Interviewer: The target, a DUF4352 domain-containing protein from Pseudomonas, offers a sheet and neighbouring loops where aromatic and aliphatic side chains lie among charged ones. How does a small binder cover the oily parts without stranding a charge away from water?

The target sequence is MKNEFFLSSKQQKDVSGTANVLIDSLAPFNGVVETFVTNGEEVYVIARQQFDATRSGSLMFNFKTDITNGKHDYETGSGLYIFYNLIEKTDDWEKLTPYPAVYGSGTVTVSFDYAKGTLAVEFDLEVQNNSTEPKLKAIGAFRDVSGLEHVKK

The starting minibinder, 92 residues long, is GRKIRTIDLNPKPVPEDASEEELEAALDAQNERVAEAIRRGASASELTREVAIAIAIIVQLDGPQELIEFLVPPLHMATRSEGDADYLIRRN

Co-folded model of the target and the binder:
Amino acid sequence: MKNEFFLSSKQQKDVSGTANVLIDSLAPFNGVVETFVTNGEEVYVIARQQFDATRSGSLMFNFKTDITNGKHDYETGSGLYIFYNLIEKTDDWEKLTPYPAVYGSGTVTVSFDYAKGTLAVEFDLEVQNNSTEPKLKAIGAFRDVSGLEHVKK
Amino acid sequence: GRKIRTIDLNPKPVPEDASEEELEAALDAQNERVAEAIRRGASASELTREVAIAIAIIVQLDGPQELIEFLVPPLHMATRSEGDADYLIRRN
């Protein structure tokens, strides 16, 4: 796990972009990018969608700032992390059901311009909540992401 | 079935009269505690507790937040070898 919890709690004003993922047996995700930040070493991009009054989804991609553009195998040690959450909230509690992407299960194609603060991502891989449940095919993208904000380390 | 890990955001880890600068310093210190716990291979129970403290400081600094679900993925990845889990966050 990364050693830094640098994600700001404040909402970015100048971020834009969209993301989608189709995950077998789960509802389609079509979200808006609300976080696109870097500490100079790594980048987080996070999209969210509110499905109804209590249910939402979030899709996160994390990678190193020195990533080479193009197609990558989604492998342990690559510095790549894709994570989907299903979220259910009430006044008293929030339940997160995480669906991390499975290393070795597919590919991620990245177009990142650090200087311009822009990003496009496509992925075709599998996600899984737990080892007793099936791996689920997940095909998705982040599109037209811009507004990369540099935060302190 | 899945294991459920509870992230309890009570009690508040920093005195209520703390300044923003003091809260930011406390968050930096707690992030270091989490990083150290990861390096020494702390249990899922210990890591969950330490991350909950970090989240609670963030809530003290910026109020109730929708960001909490963005802090769970690193915790889940760090503790995944101890089994899969759902996370229950008590907002109080």
């Amino acid at each position: 796990m990364k050693n830094e919890f640098f994600l700001s709690s404040k909402q970015q004003k100048d971020v834009s972009g969209t993301a989608n993922v189709l995950i077998d047996s789960l509802a389609p995700f079509n979200g808006v990018v609300e976080t696109f930040v870097t500490n100079g070493e790594e980048v987080y991009v996070i999209a969210r969608q509110q499905f109804d009054a209590t249910r939402s989804g979030s899709l996160m991609f994390n990678f190193k700032t020195d990533i080479t553009n193009g197609k990558h195998d989604y492998e342990t040690g690559s510095g790549l992390y894709i994570f989907y959450n299903l979220i259910e909230k009430t006044d008293d509690w929030e339940k997160l059901t995480p669906y991390p992407a499975v290393y070795g299960s597919g590919t991620v194609t990245v177009s990142f311009d650090y200087a311009k603060g822009t990003l496009a991502v496509e992925f075709d891989l599998e996600v899984q909540n737990n080892s007793t449940e099936p791996k689920l095919k997940a095909i998705g993208a982040f599109r037209d992401v811009s507004g990369l904000e540099h935060v302190k380390k | 079935g899945r294991k459920i890990r509870t992230i309890d955001l009570n009690p508040k880890p920093v005195p209520e009269d703390a300044s923003e600068e003091e809260l930011e310093a406390a968050l930096d210190a707690q992030n270091e505690r989490v990083a150290e716990a990861i390096r020494r291979g702390a249990s899922a129970s210990e890591l969950t507790r330490e991350v909950a403290i970090a989240i609670a400081i963030i809530v003290q600094l910026d109020g109730p937040q929708e960001l909490i679900e963005f802090l769970v993925p690193p915790l889940h990845m760090a503790t995944r070898s101890e089994g899969d889990a759902d996370y229950l966050i008590r907002r109080n």

Designer: It has to match both shape and polarity. Every structure and every verdict on binding here comes from computation, not measurement. Each design is compared with the parent sequence, meaning the best one so far.

Interviewer: Take binder Leu71 to Arg. In the third helix, this leucine rests against the target's Leu7.

Designer: The design comes out behind in the prediction, and the parent stays. It has no reliable docked position, so the arginine's contacts are unknown. A charge is plausibly unwelcome at this nonpolar spot.

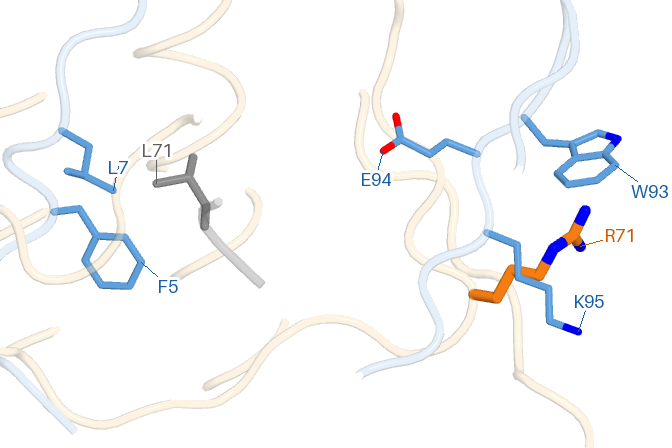
Leu71 to Arg, overlaid on the parent's pose, with the old side chain gray, the new one orange, and target residues including Phe5 and Leu7 blue. In every panel, a dashed line is a polar contact in that particular model; the description keeps to bonds found in a majority of the models.

Interviewer: What about Leu88 to Val, in the second strand, where leucine touches target Trp93 and Lys95?

Designer: The modelled interface improves greatly, making this the parent sequence. Valine keeps only Lys95, and the binder shifts: its Glu24 and Gln65 gain hydrogen bonds to target Ser9 and Lys89, while some packing elsewhere disappears. A shorter, beta-branched side chain suits a strand and may let the binder settle differently.

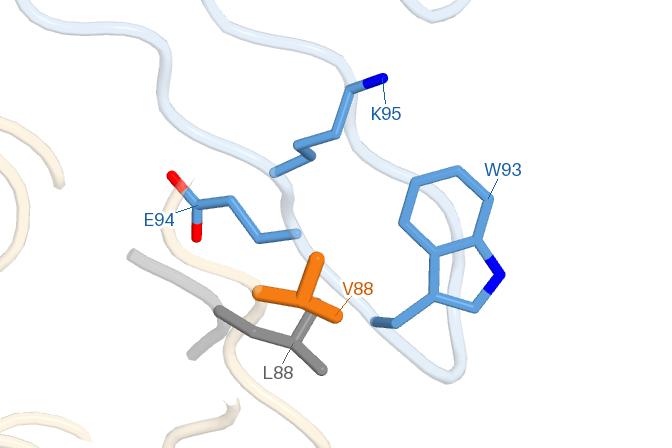
Leu88 to Val beside target Trp93, Glu94 and Lys95.

Interviewer: In that pose, Phe70 of the third helix meets target Leu7, Tyr44 and Met60. How does Phe70 to Ile fare?

Designer: It comes out ahead in the prediction and is carried forward. Isoleucine keeps those partners and adds target Phe5, which binder Ala35 and Ile38 now reach too. Removing the bulky ring probably lets the helices close around Phe5.

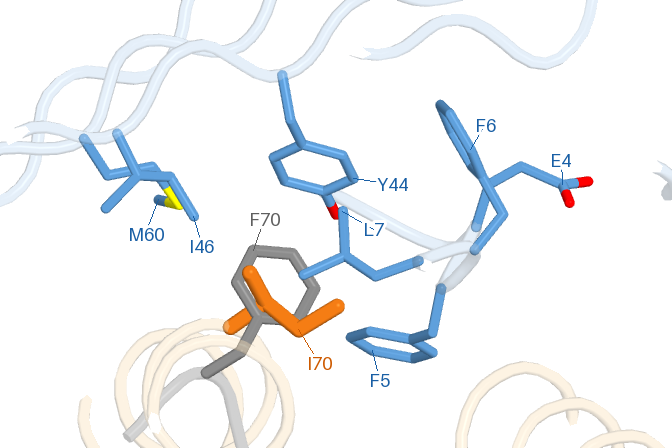
Phe70 to Ile among target Phe5, Leu7, Tyr44, Ile46 and Met60.

Interviewer: Now Pro74 to Arg together with Asp86 to Ser. The proline, in the third helix, touches target Phe5; the aspartate, in the second strand, lies against target Lys95 and hydrogen-bonds to Thr97.

Designer: The modelled interface improves, and both mutations join the parent sequence. Arg74 spans target Phe5, Tyr81 and Phe83, while Ser86 keeps the aspartate's contacts. Arginine's long chain and flat charged tip can suit aromatic rings, but neither mutation can be credited alone.

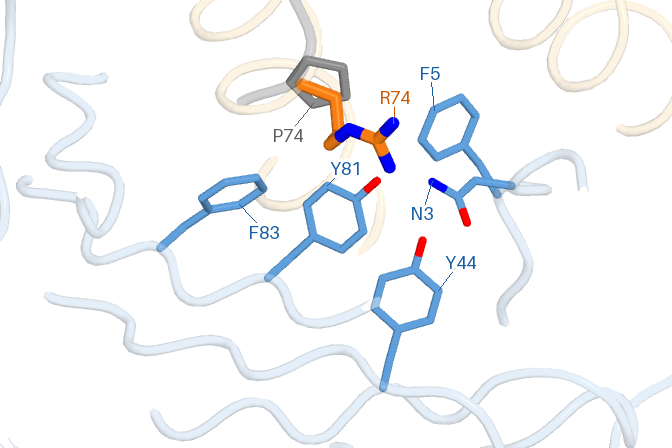
Pro74 to Arg with target Phe5, Tyr44, Tyr81 and Phe83.

Interviewer: And Arg2 to Asp with Asn31 to Ile? The loop arginine hydrogen-bonds to target Tyr99 and forms a salt bridge with Glu133. The asparagine, in the first helix, touches target Phe5 and hydrogen-bonds to its backbone.

Designer: The prediction is about level, so neither is kept. Asp2 puts a like charge near Glu133, and Ile31 contacts target Asn3 and Phe5 without the hydrogen bond. A new salt bridge from binder Arg39 to target Glu4 may offset some losses.

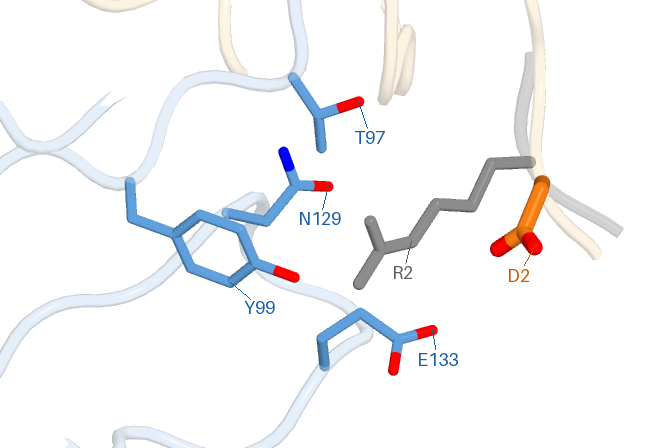
Arg2 to Asp near target Tyr99 and Glu133.

Interviewer: Suppose that same arginine changes differently, Arg2 to Trp, alongside Gly83 to Ala. This loop glycine only grazes target Asn130.

Designer: That pair falls behind the parent in the prediction. Trp2 lies against target Thr97, Asn129 and Glu133 without arginine's polar bonds, and Ala83 finds no lasting contact. The ring may fit poorly, or the loop may need glycine's flexibility; the two effects cannot be separated.

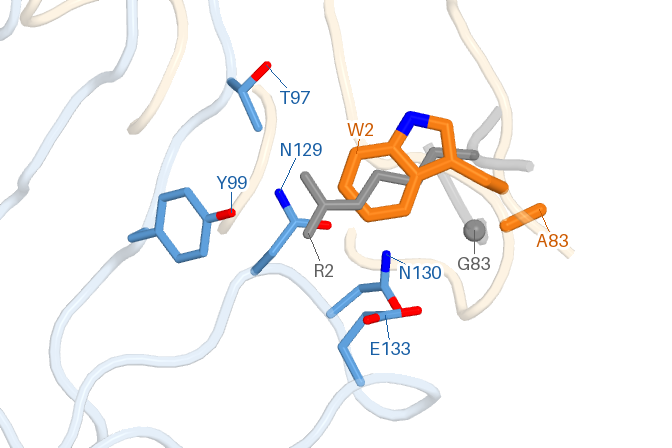
Arg2 to Trp and Gly83 to Ala with target Thr97, Asn129, Asn130 and Glu133.

Interviewer: What does Glu66 to Gln do? This third-helix glutamate pairs with target Arg48, hydrogen-bonds to Thr35 and touches Ile46, close to the negative Glu34.

Designer: The modelled interface holds about steady, and the parent stays. Glutamine keeps Ile46 and hydrogen-bonds to Glu34, giving up Arg48 and Thr35. Relief from repulsion seems to balance the lost attraction.

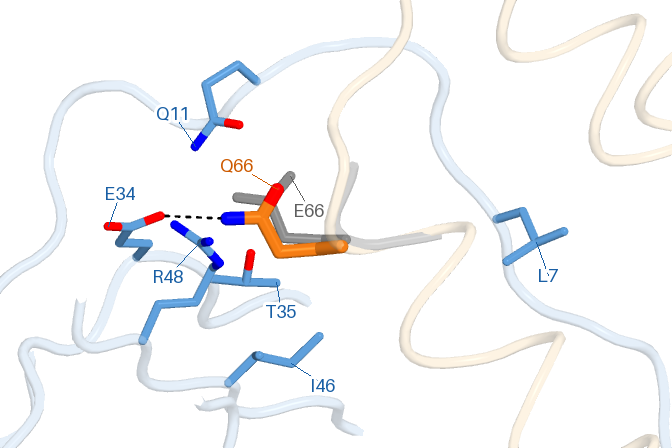
Glu66 to Gln among target Glu34, Thr35, Ile46 and Arg48.

Interviewer: Its neighbour Leu67 sits against target Phe5 and Leu7. What happens with Leu67 to Tyr?

Designer: The modelled interface deteriorates. Tyrosine keeps both partners and hydrogen-bonds to the Leu7 backbone, but binder Asn31 loses its bond to Phe5, and Val34 and Ala35 lose their packing there. The larger ring may crowd out the first helix, so leucine stays.

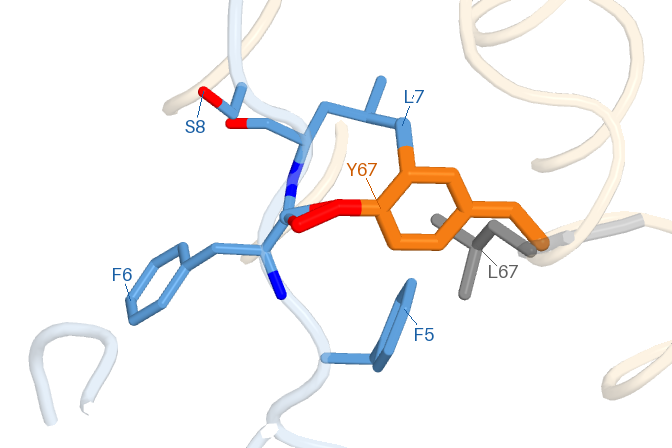
Leu67 to Tyr beside target Phe5, Phe6, Leu7 and Ser8.

Interviewer: How about Leu71 to Ile? In the current parent, that leucine contacts target Phe5.

Designer: This design comes out behind in the prediction. Isoleucine hardly reaches Phe5, suggesting that hydrophobicity alone is insufficient and that leucine's shape, branching farther from the backbone, matters.

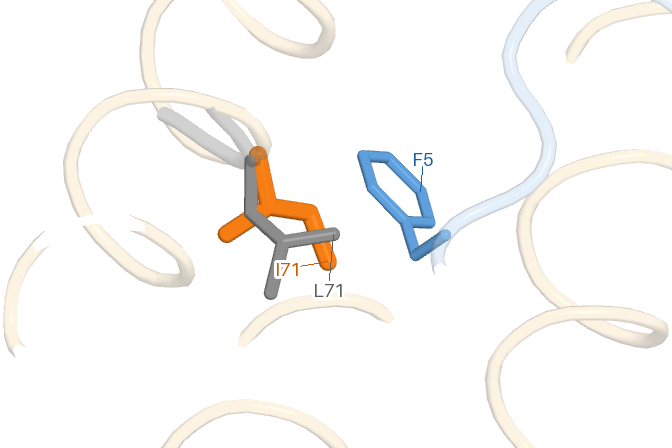
Leu71 to Ile next to target Phe5.

Interviewer: And Val72 to Ile, one step along the helix, where valine touches target Leu96?

Designer: Little changes in the predicted outcome, and valine stays. Isoleucine still meets Leu96, and its extra carbon finds no new partner.

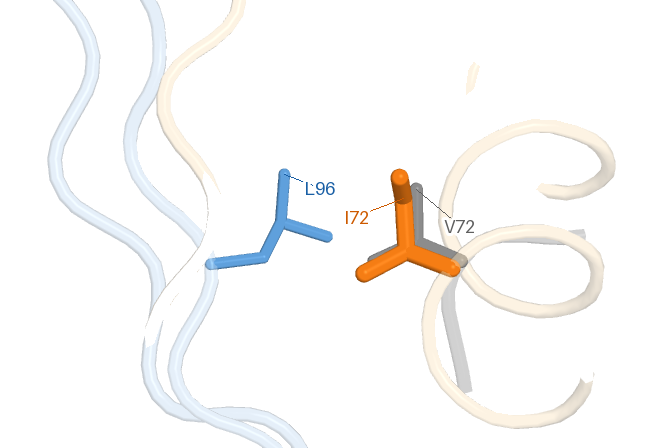
Val72 to Ile against target Leu96.

Interviewer: Consider His76 to Phe. This third-helix histidine lies on target Pro98 and Pro100 and hydrogen-bonds to the backbone of Asn129.

Designer: The prediction puts it behind the parent. Phenylalanine touches all three residues but cannot make the hydrogen bond, which may be the cost. The binder's first helix also loses packing on target Phe5.

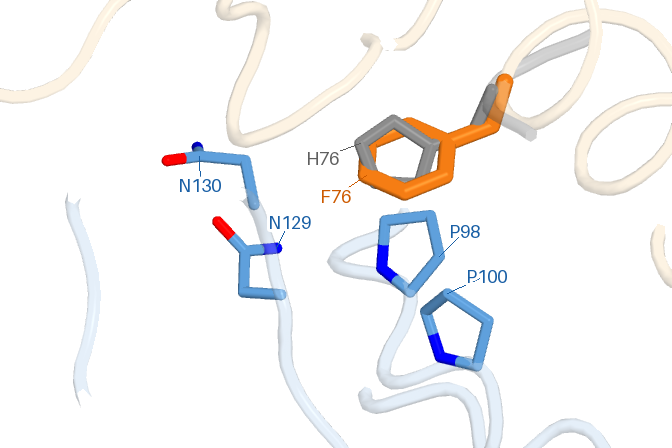
His76 to Phe with target Pro98, Pro100 and Asn129.

Interviewer: What of Ile4 to Arg with Pro64 to Tyr? The isoleucine, in the first strand, just brushes target Lys95; the loop proline rests on target Ser9.

Designer: The computed result is roughly a tie, leaving the parent in place. Arg4 gains a salt bridge to target Glu133 as binder Arg2 loses its own, and Tyr64 contacts target Leu7 instead of Ser9. This looks like an exchange of contacts with little net gain.

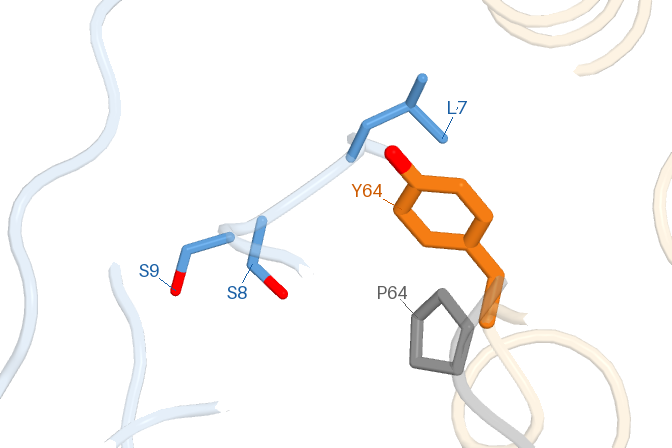
Pro64 to Tyr near target Leu7, Ser8 and Ser9.

Interviewer: Then Leu67 to Lys with Ile89 to Thr? The leucine meets target Phe5 and Leu7, while the isoleucine, in the second strand, pairs backbone to backbone with target Glu94.

Designer: The modelled interface deteriorates sharply, with no trustworthy pose from which to read contacts. Neither mutation is kept. A charge in the nonpolar cluster is a likely cause, though the threonine may contribute.

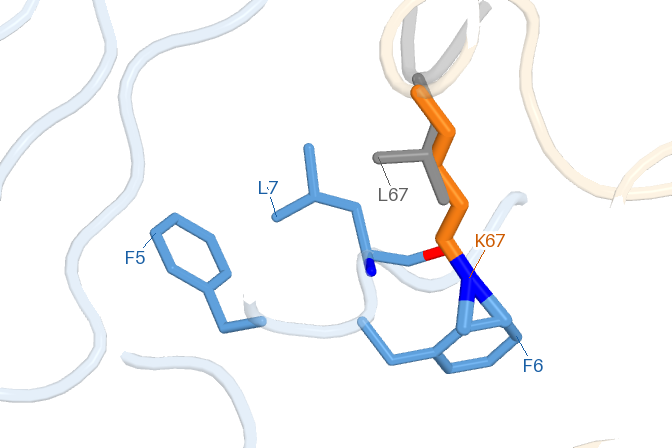
Leu67 to Lys with target Phe5, Phe6 and Leu7.

Interviewer: What happens with Ile70 to Phe, restoring the starting residue? Isoleucine now touches target Phe5, Leu7, Tyr44 and Ile46.

Designer: It comes out far behind in the prediction, so isoleucine stays. The ring trades Ile46 for target Met60, binder Asn31 loses its hydrogen bond to Phe5, and binder Arg74 leaves target Tyr81. Both directions of this swap suggest that a ring here disturbs its neighbours' fit.

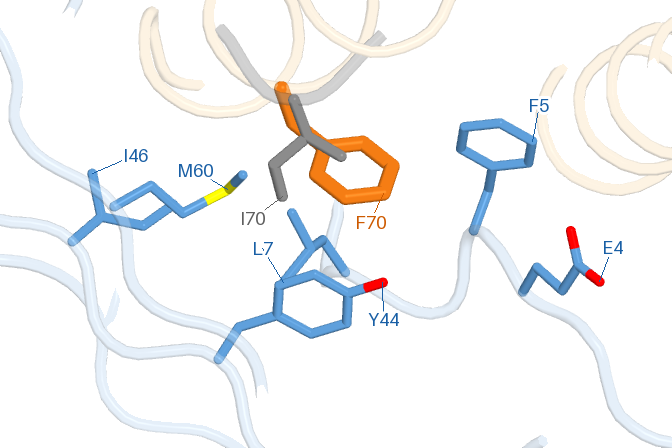
Ile70 to Phe among target Phe5, Leu7, Tyr44, Ile46 and Met60.

Interviewer: And Glu32 to Asp? This first-helix glutamate lies against target Glu4, a like charge.

Designer: The prediction is essentially unchanged, and the parent stays. Aspartate leaves Glu4 and only skims target Asn3, perhaps shedding a little repulsion and a little packing together.

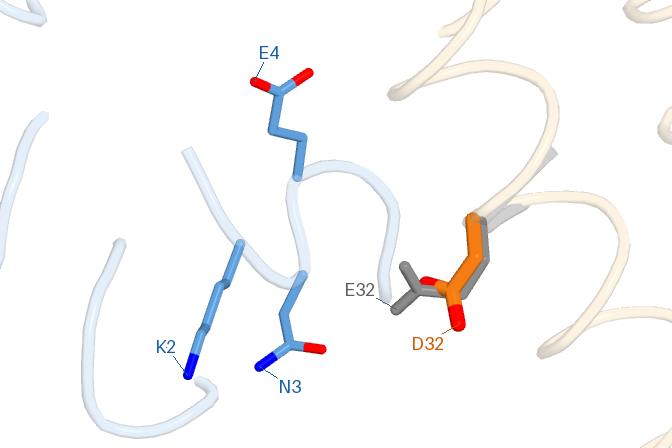
Glu32 to Asp near target Lys2, Asn3 and Glu4.

Interviewer: Which design is best overall?

Designer: The one carrying Leu88 to Val, Phe70 to Ile, Pro74 to Arg and Asp86 to Ser. It comes out far ahead of the start, with a confidently predicted interface.

Its sequence is GRKIRTIDLNPKPVPEDASEEELEAALDAQNERVAEAIRRGASASELTREVAIAIAIIVQLDGPQELIEILVPRLHMATRSEGDASYVIRRN

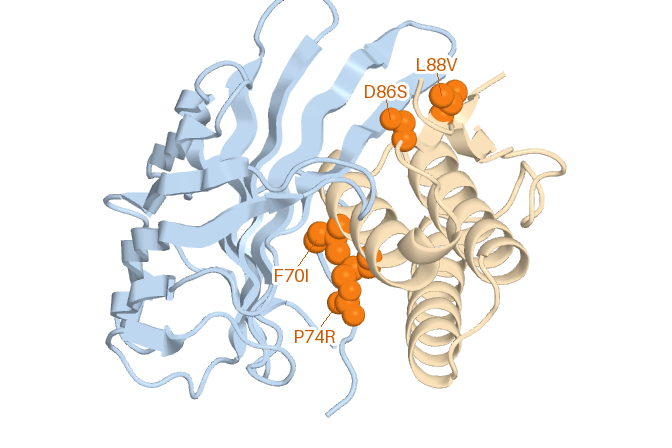
The whole final complex, with the target pale blue, the binder pale orange, and side chains that differ from the start as orange spheres.

Interviewer: So what does this target want from a binder?

Designer: The predictions favor a closely fitted aliphatic cluster around target Phe5 and Leu7, built from binder Leu67, Ile70 and Leu71, with the first helix closing onto Phe5. They also favor a compact valine at binder position 88, between the backbone hydrogen bonds that Tyr87 and Ile89 make to target Leu96 and Glu94.

At binder position 76, they prefer a ring that can also hydrogen-bond. Arg74 across the target's aromatic residues is favored, at least in company with Ser86. Binder positions 32, 66 and 72 tolerate conservative mutations.

The things to avoid are aromatic bulk at 67 or 70, beta-branching or a positive charge at 71, and probably a charge at 67. In these models, an added contact helps little if it costs the neighbours their hold on target Phe5.